# Side-chain substitutions in a nanobody against a Desulfobotulus MarR regulator

A helical histidine, with a methionine on either side, marks this site on a DNA-binding MarR family transcriptional regulator from Desulfobotulus. The binder is a 115-residue nanobody (VHH). All structures and binding outcomes here are computed, and none is measured.

Target sequence: MPSYQNFIVFLLAKANQKAQGVLKRYLKPYGLTPVQGLVLEALYNEATLTAGEIGKRLLLDNATVSGVLERLSEAGWIHKTGDTEDRRVIRVSLTRMAMDHQKMLHGDREKVSQEILAPFSHEERIILKRLLRDLYLENDR

Starting nanobody: QVQLQESGGGLVQAGGSLRLSCAVSGITISDYNMYWYRQAPGKQRELVAIINIDGGTKYADSAKGRFTISRDNTKNTVYLQMDNLKPEDTAVYYCNAWGGDANYWGQGTQVTVSS

Backbone model:
Amino acid sequence: MPSYQNFIVFLLAKANQKAQGVLKRYLKPYGLTPVQGLVLEALYNEATLTAGEIGKRLLLDNATVSGVLERLSEAGWIHKTGDTEDRRVIRVSLTRMAMDHQKMLHGDREKVSQEILAPFSHEERIILKRLLRDLYLENDR
Amino acid sequence: QVQLQESGGGLVQAGGSLRLSCAVSGITISDYNMYWYRQAPGKQRELVAIINIDGGTKYADSAKGRFTISRDNTKNTVYLQMDNLKPEDTAVYYCNAWGGDANYWGQGTQVTVSS
Repeated sequence: MPSYQNFIVFLLAKANQKAQGVLKRYLKPYGLTPVQGLVLEALYNEATLTAGEIGKRLLLDNATVSGVLERLSEAGWIHKTGDTEDRRVIRVSLTRMAMDHQKMLHGDREKVSQEILAPFSHEERIILKRLLRDLYLENDR
Repeated sequence: QVQLQESGGGLVQAGGSLRLSCAVSGITISDYNMYWYRQAPGKQRELVAIINIDGGTKYADSAKGRFTISRDNTKNTVYLQMDNLKPEDTAVYYCNAWGGDANYWGQGTQVTVSS
């Protein structure tokens, strides 16, 4: 095995590519991209958020958030509202049609997780998730 | 004028089958995601099945394996084949076309499943 294939950055990149592929396949019937699906999940968790708050929750830059919100609004998933006191603040909420999808999308998120983690035992899944969280949280310090 | 007209509902015994139809005029169904919803008395409406523009399908867990959504673009009609019906499937079933700002609903057709 070439030494670069054991390099942690290569391993993380390839694992992410596989995970993103699985998520993309499950979201295709809804016309949603993976990042669009994540924005909706944040809004299902909190009824309204500003564009800035969405960026913080999902670790996304402003240009990405703006583009995703534009496409979600055009497709009828969200409403965008400008704040009357600060025009730089965009407030985002779910449409009724988006709320109708919540149970089905939640079920798909669970299926995506089960498919990605299928090769692993219960104990390995717990350890993997803990190590991945430790990896990105430790970098904040 | 956009019209979605459901038909095929009725009374059926548990274990039976029904095929719902949604005849659409005023729009071309291949330009829209097409949906079946249902609403039982005293409950929130529930998304049952989707067929998107490119033919991909999704089902609620309560319907998966028993219901099949399909469409015939030449007849501009969407179908819901419902097999192995249960009393809990009793509801008014609605056809819906959704895309962007466009959101069209039918009047609904009653499905009643007796035990």

Numbering is sequential along each chain and follows no antibody scheme. In the starting model, binder Y35, L47 and W98 surround the histidine, target H101. CDR2 lies over target K28, P29 and Y30, and binder R45, D54 and K58 form salt bridges with target D100, K28 and D108, respectively. Each variant is compared with the parent sequence, meaning the best design up to that point.

## 1. N52W/N103Y

It seems that N52W/N103Y, placed in the parent sequence, is strongly unfavorable to predicted binding. In the parent, CDR2 residue N52 rests on target P29 and hydrogen-bonds to the backbone of K28 and P29, while CDR3 residue N103 lies against target M97. The variant has no reliable placement on the target and is dropped. Tryptophan probably cannot reproduce the small amide's backbone bonds, although either substitution could be responsible.

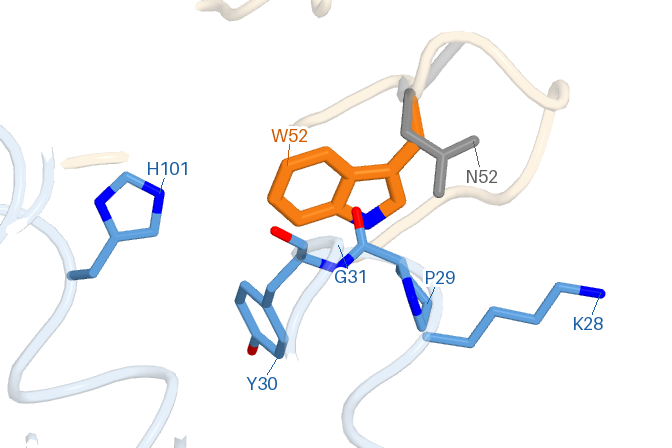
N52W is overlaid on the parent pose near target K28, P29, Y30 and G31, with the old side chain gray, the new one orange and target residues blue. These views use one predicted model apiece and draw its polar contacts as dashes; the text follows the consensus of the predictions, so the two can differ.

## 2. N33F

Summed up briefly, N33F is much worse for predicted binding. N33, in CDR1, has no persistent target contact, yet with phenylalanine there the complex can no longer be modelled with confidence. The contacts do not explain this, and the parent stands.

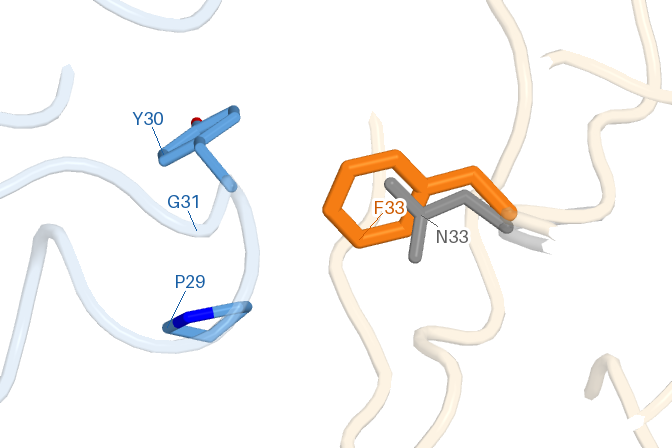
N33F is overlaid on the parent pose near target P29, Y30 and G31.

## 3. D54E/G100H

Predicted binding with D54E/G100H worsens sharply. Binder D54 in CDR2 pairs with target K28, and binder G100 in CDR3 grazes target E74, A75 and G76. The variant finds no dependable orientation and is set aside. Glutamate keeps the charge but moves it outward, and histidine adds bulk where glycine allows backbone freedom. Either might disturb the fit.

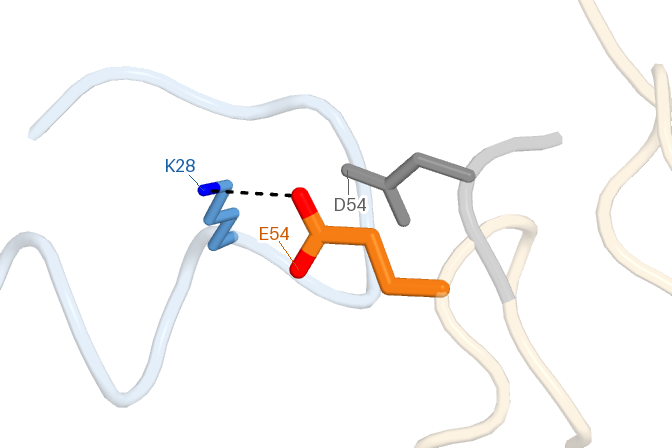
D54E is shown with target K28.

## 4. W98R

The W98R variant shows far poorer predicted binding. In the parent, this CDR3 tryptophan spans target G76, W77, M97 and H101. With arginine, no convincing complex emerges, suggesting that a flexible, charged side chain cannot replace a broad ring on this largely nonpolar patch. W98 is retained.

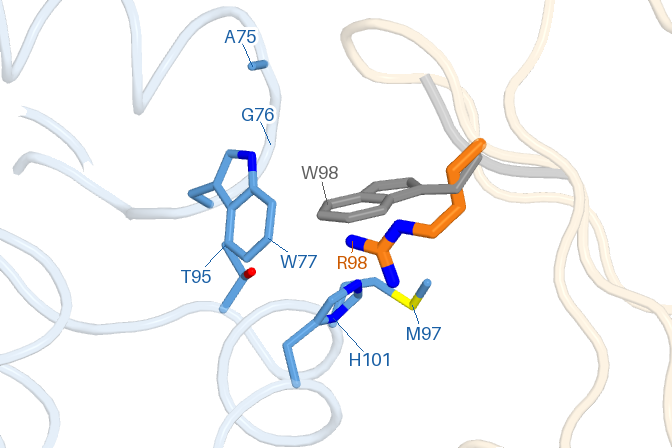
W98R is overlaid on the parent pose near target G76, W77, M97 and H101.

## 5. D54N/G100W

In the D54N/G100W variant, modelled recognition of the target is much poorer than in the parent sequence. Asparagine removes the charge that pairs with target K28, and tryptophan puts a large ring where glycine skims target E74 to G76. The variant's position is too uncertain to tell lost attraction from crowding, and neither substitution is kept.

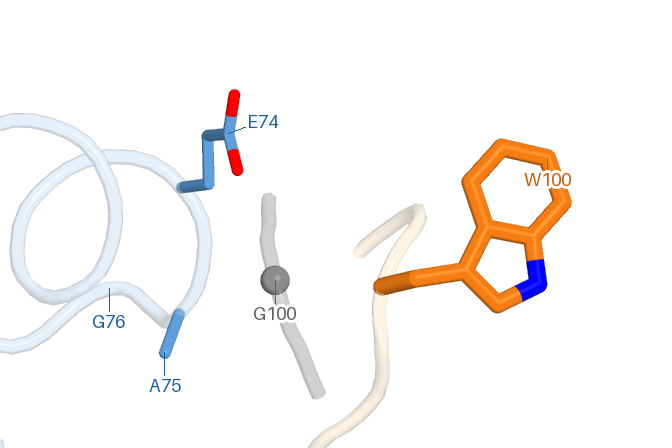
G100W is overlaid on the parent pose near target E74, A75 and G76.

## 6. N96D/G100M

Taken as a pair, N96D/G100M appears to disfavor predicted binding strongly. Both CDR3 residues make only glancing contact in the parent, N96 with target M97 and G100 with target E74 to G76. The variant lacks a well-defined binding mode and is discarded. A new charge beside methionine or an altered loop shape could be the cause.

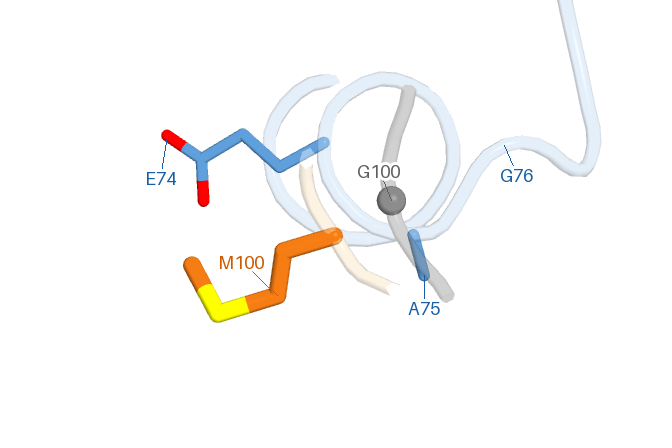
G100M is overlaid on the parent pose near target E74, A75 and G76.

## 7. I50M/K58V

Introducing I50M/K58V seems highly unfavorable to computed binding. In CDR2, I50 sits against target Y30 and M104, while K58 lies along target P29 and Y30 and pairs with D108. The variant cannot be placed reliably, so the parent stays. Valine has neither the reach nor the charge of lysine, a plausible cost, though the more flexible methionine may also contribute.

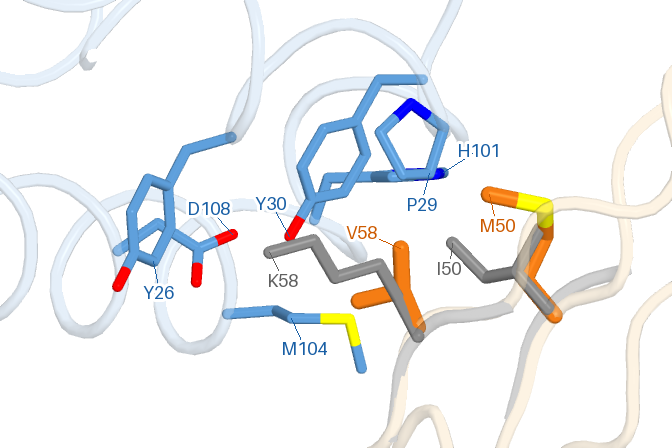
I50M/K58V is overlaid on the parent pose near target P29, Y30, M104 and D108.

## 8. Y35F

In short, Y35F is far worse for predicted binding. Y35 in CDR1 leans on target H101, and phenylalanine keeps the ring while losing only the hydroxyl. Even so, no trustworthy complex results. A polar group may matter here, although the parent shows no hydrogen bond from this tyrosine to the target. Y35 is retained.

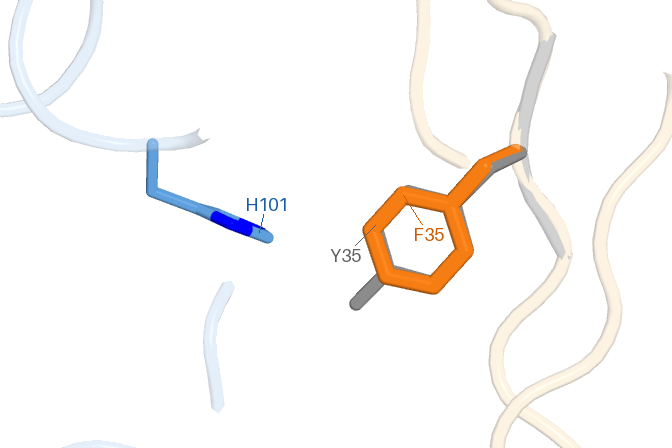
Y35F is overlaid on the parent pose beside target H101.

## 9. Y35F/W98Y

Modelled binding with Y35F/W98Y worsens greatly. Both original rings touch target H101, and binder W98 also covers target G76, W77 and M97. The variant has no settled orientation and is rejected. Because Y35F alone is already damaging, this says little about whether tyrosine could serve at position 98.

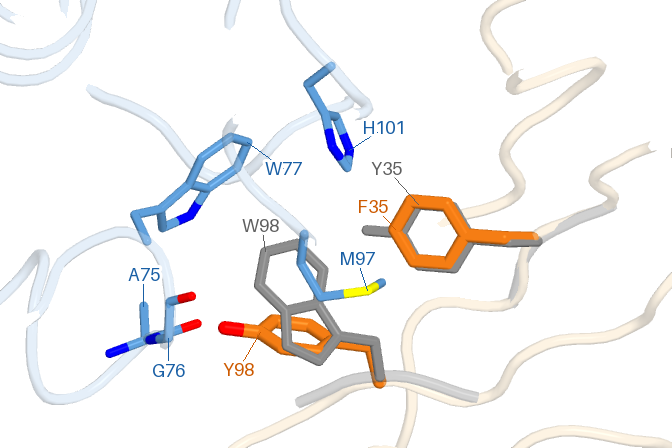
Y35F/W98Y is overlaid on the parent pose near target G76, W77, M97 and H101.

## 10. D101T

The D101T variant shows better predicted binding. Binder position 101, in CDR3, only brushes target E74, whether as aspartate or as threonine. Removing a negative charge near that glutamate may ease repulsion. Elsewhere, binder K58 now rests against its salt-bridge partner, target D108. D101T joins the parent sequence.

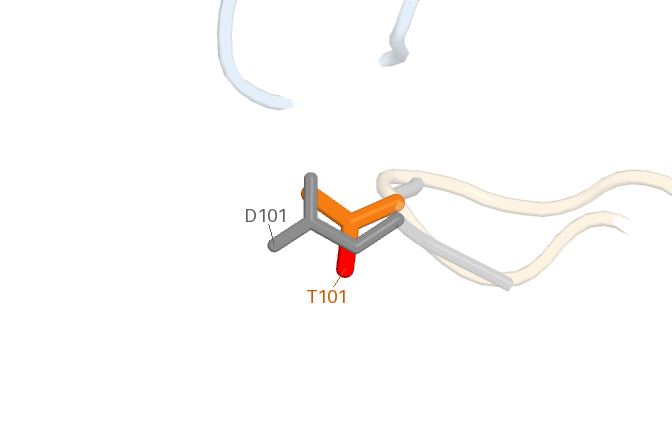
D101T is shown with no target residue near enough to draw.

## 11. W98R with T101 present

In the W98R variant, predicted recognition is far poorer than in the updated parent sequence. The tryptophan still covers target G76, W77, M97 and H101, and arginine again leaves the complex poorly defined. Binder T101 apparently cannot make up for the missing ring, and W98 stays.

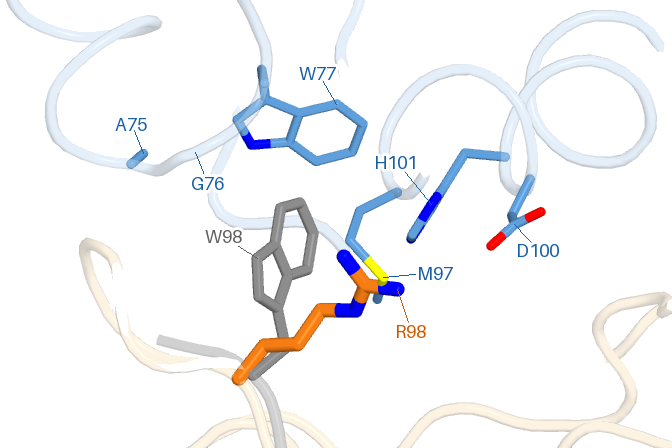
W98R is overlaid on the parent pose near target G76, W77, M97, D100 and H101.

## 12. G56D

Taken on its own, G56D appears to favor predicted binding strongly. This CDR2 glycine makes no lasting target contact, whereas aspartate lies against target K28 and P29 and forms a salt bridge with K28. The gain probably comes from adding both contact surface and a complementary charge. G56D is carried forward with D101T.

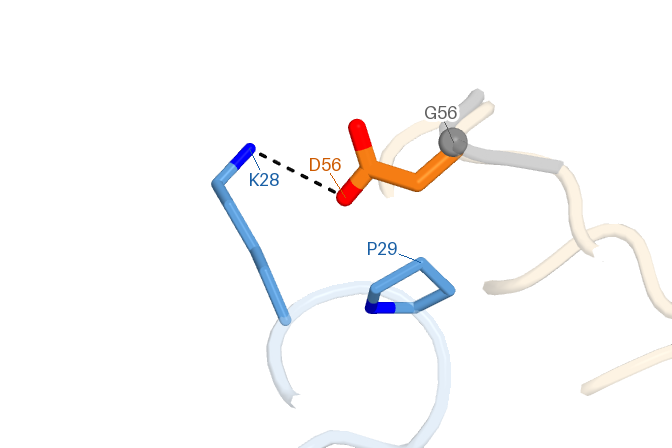
G56D is shown with target K28 and P29.

## 13. N33F/G99R

It seems that N33F/G99R, placed in the parent sequence, is favorable to predicted binding. Neither original residue steadily touches the target. Binder F33 now settles against target Y30 and G31, while R99 in CDR3 still has no regular partner. Binder Y35 gains a hydrogen bond to target H101, and binder I50 loses contact with target M104.

The new aromatic contact is a tempting explanation, but N33F alone is strongly unfavorable in the starting design. Its effect may depend on G99R, on G56D and D101T, or on some combination, so neither new substitution earns the credit alone. Both are carried forward.

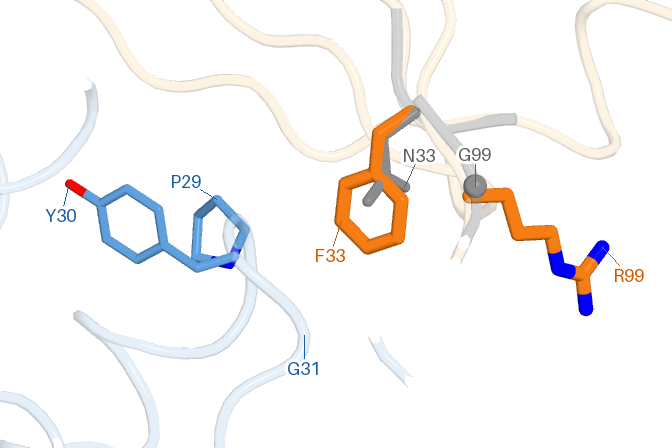
N33F/G99R is shown with target P29, Y30 and G31.

## 14. G100L

In a word, the prediction for G100L is worse. Like glycine, leucine only skims target E74, A75 and G76, so its bulk buys no substantial contact there. Binder I50 regains target M104, which does not explain a decline. CDR3 may need the backbone freedom of glycine, and G100 is kept.

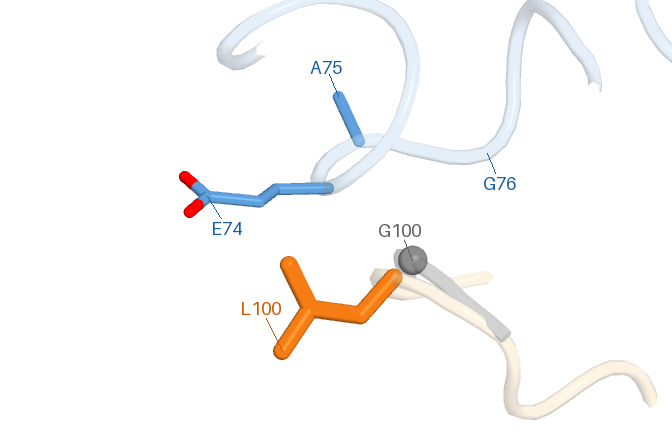
G100L is shown with target E74, A75 and G76.

## 15. Y35H

Predicted binding with Y35H holds at about the parent's level. Histidine keeps the hydrogen bond to target H101 but gives up tyrosine's packing against it, while binder I50 recovers contact with target M104. Together with Y35F, this suggests that hydrogen bonding matters more here than ring size, although the two are tested in different parents. With no clear gain, Y35 stays.

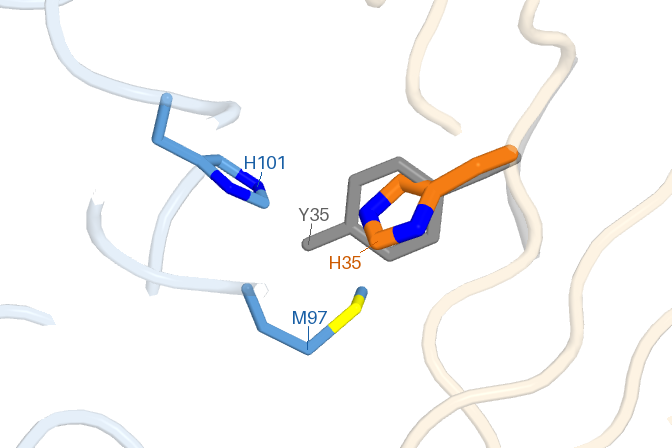
Y35H is shown with target M97 and H101.

## 16. W98K

The W98K variant shows much poorer predicted binding. Lysine reaches target M97 but loses tryptophan's contacts with G76, W77 and H101. The hydrogen bonds from binder Y35 to target H101 and from binder N52 to the target P29 backbone also disappear, as does the contact of binder N103 with target M97. The ring thus seems to help seat the wider interface, and the parent is unchanged.

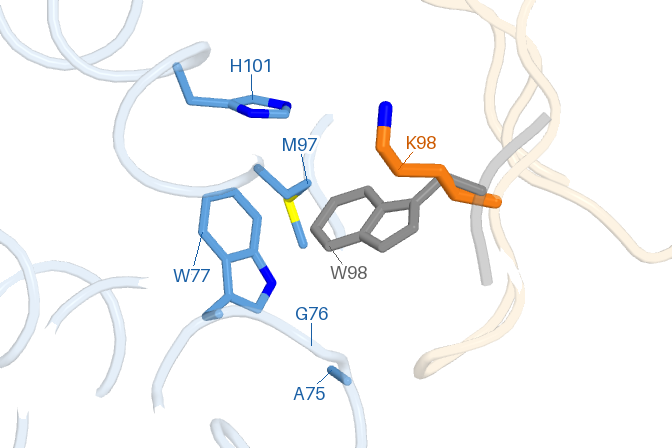
W98K is shown with target G76, W77, M97 and H101.

## The resulting design and what the target favors

The best design is N33F/G56D/G99R/D101T. It has a confidently modelled interface and is predicted to bind far better than the starting nanobody.

Final sequence: QVQLQESGGGLVQAGGSLRLSCAVSGITISDYFMYWYRQAPGKQRELVAIINIDGDTKYADSAKGRFTISRDNTKNTVYLQMDNLKPEDTAVYYCNAWRGTANYWGQGTQVTVSS

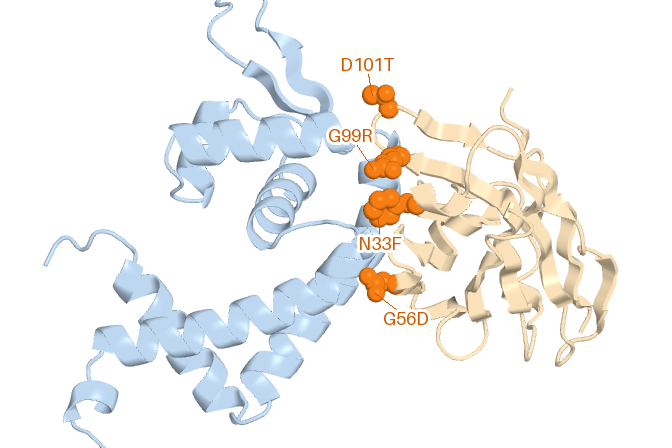
The whole final complex is shown with the target pale blue, the binder pale orange and the side chains that differ from the start as orange spheres.

Around target H101, the predictions favor tryptophan at binder position 98, spanning target G76, W77 and M97 as well, and a hydrogen-bonding ring, tyrosine or histidine, at position 35. Framework residues, never varied here, extend this surface: L47 meets target H101 and M104, Y37 and R45 engage target D100, and D61 pairs with target K111.

Along target K28 to G31, the predictions favor aspartate at binder position 56, which replaces binder D54 as the partner of K28 in the final model. Binder N52 supplies backbone hydrogen bonds, I50 covers target Y30, and K58 pairs with target D108, although these are tested only in double substitutions. Phenylalanine at position 33 fits against target Y30 and G31, but is supported only alongside the other retained substitutions.

Near target E74, the models prefer glycine at binder position 100 and neutral threonine over aspartate at 101. They argue against arginine or lysine at 98, a purely nonpolar ring at 35, and added bulk at 100.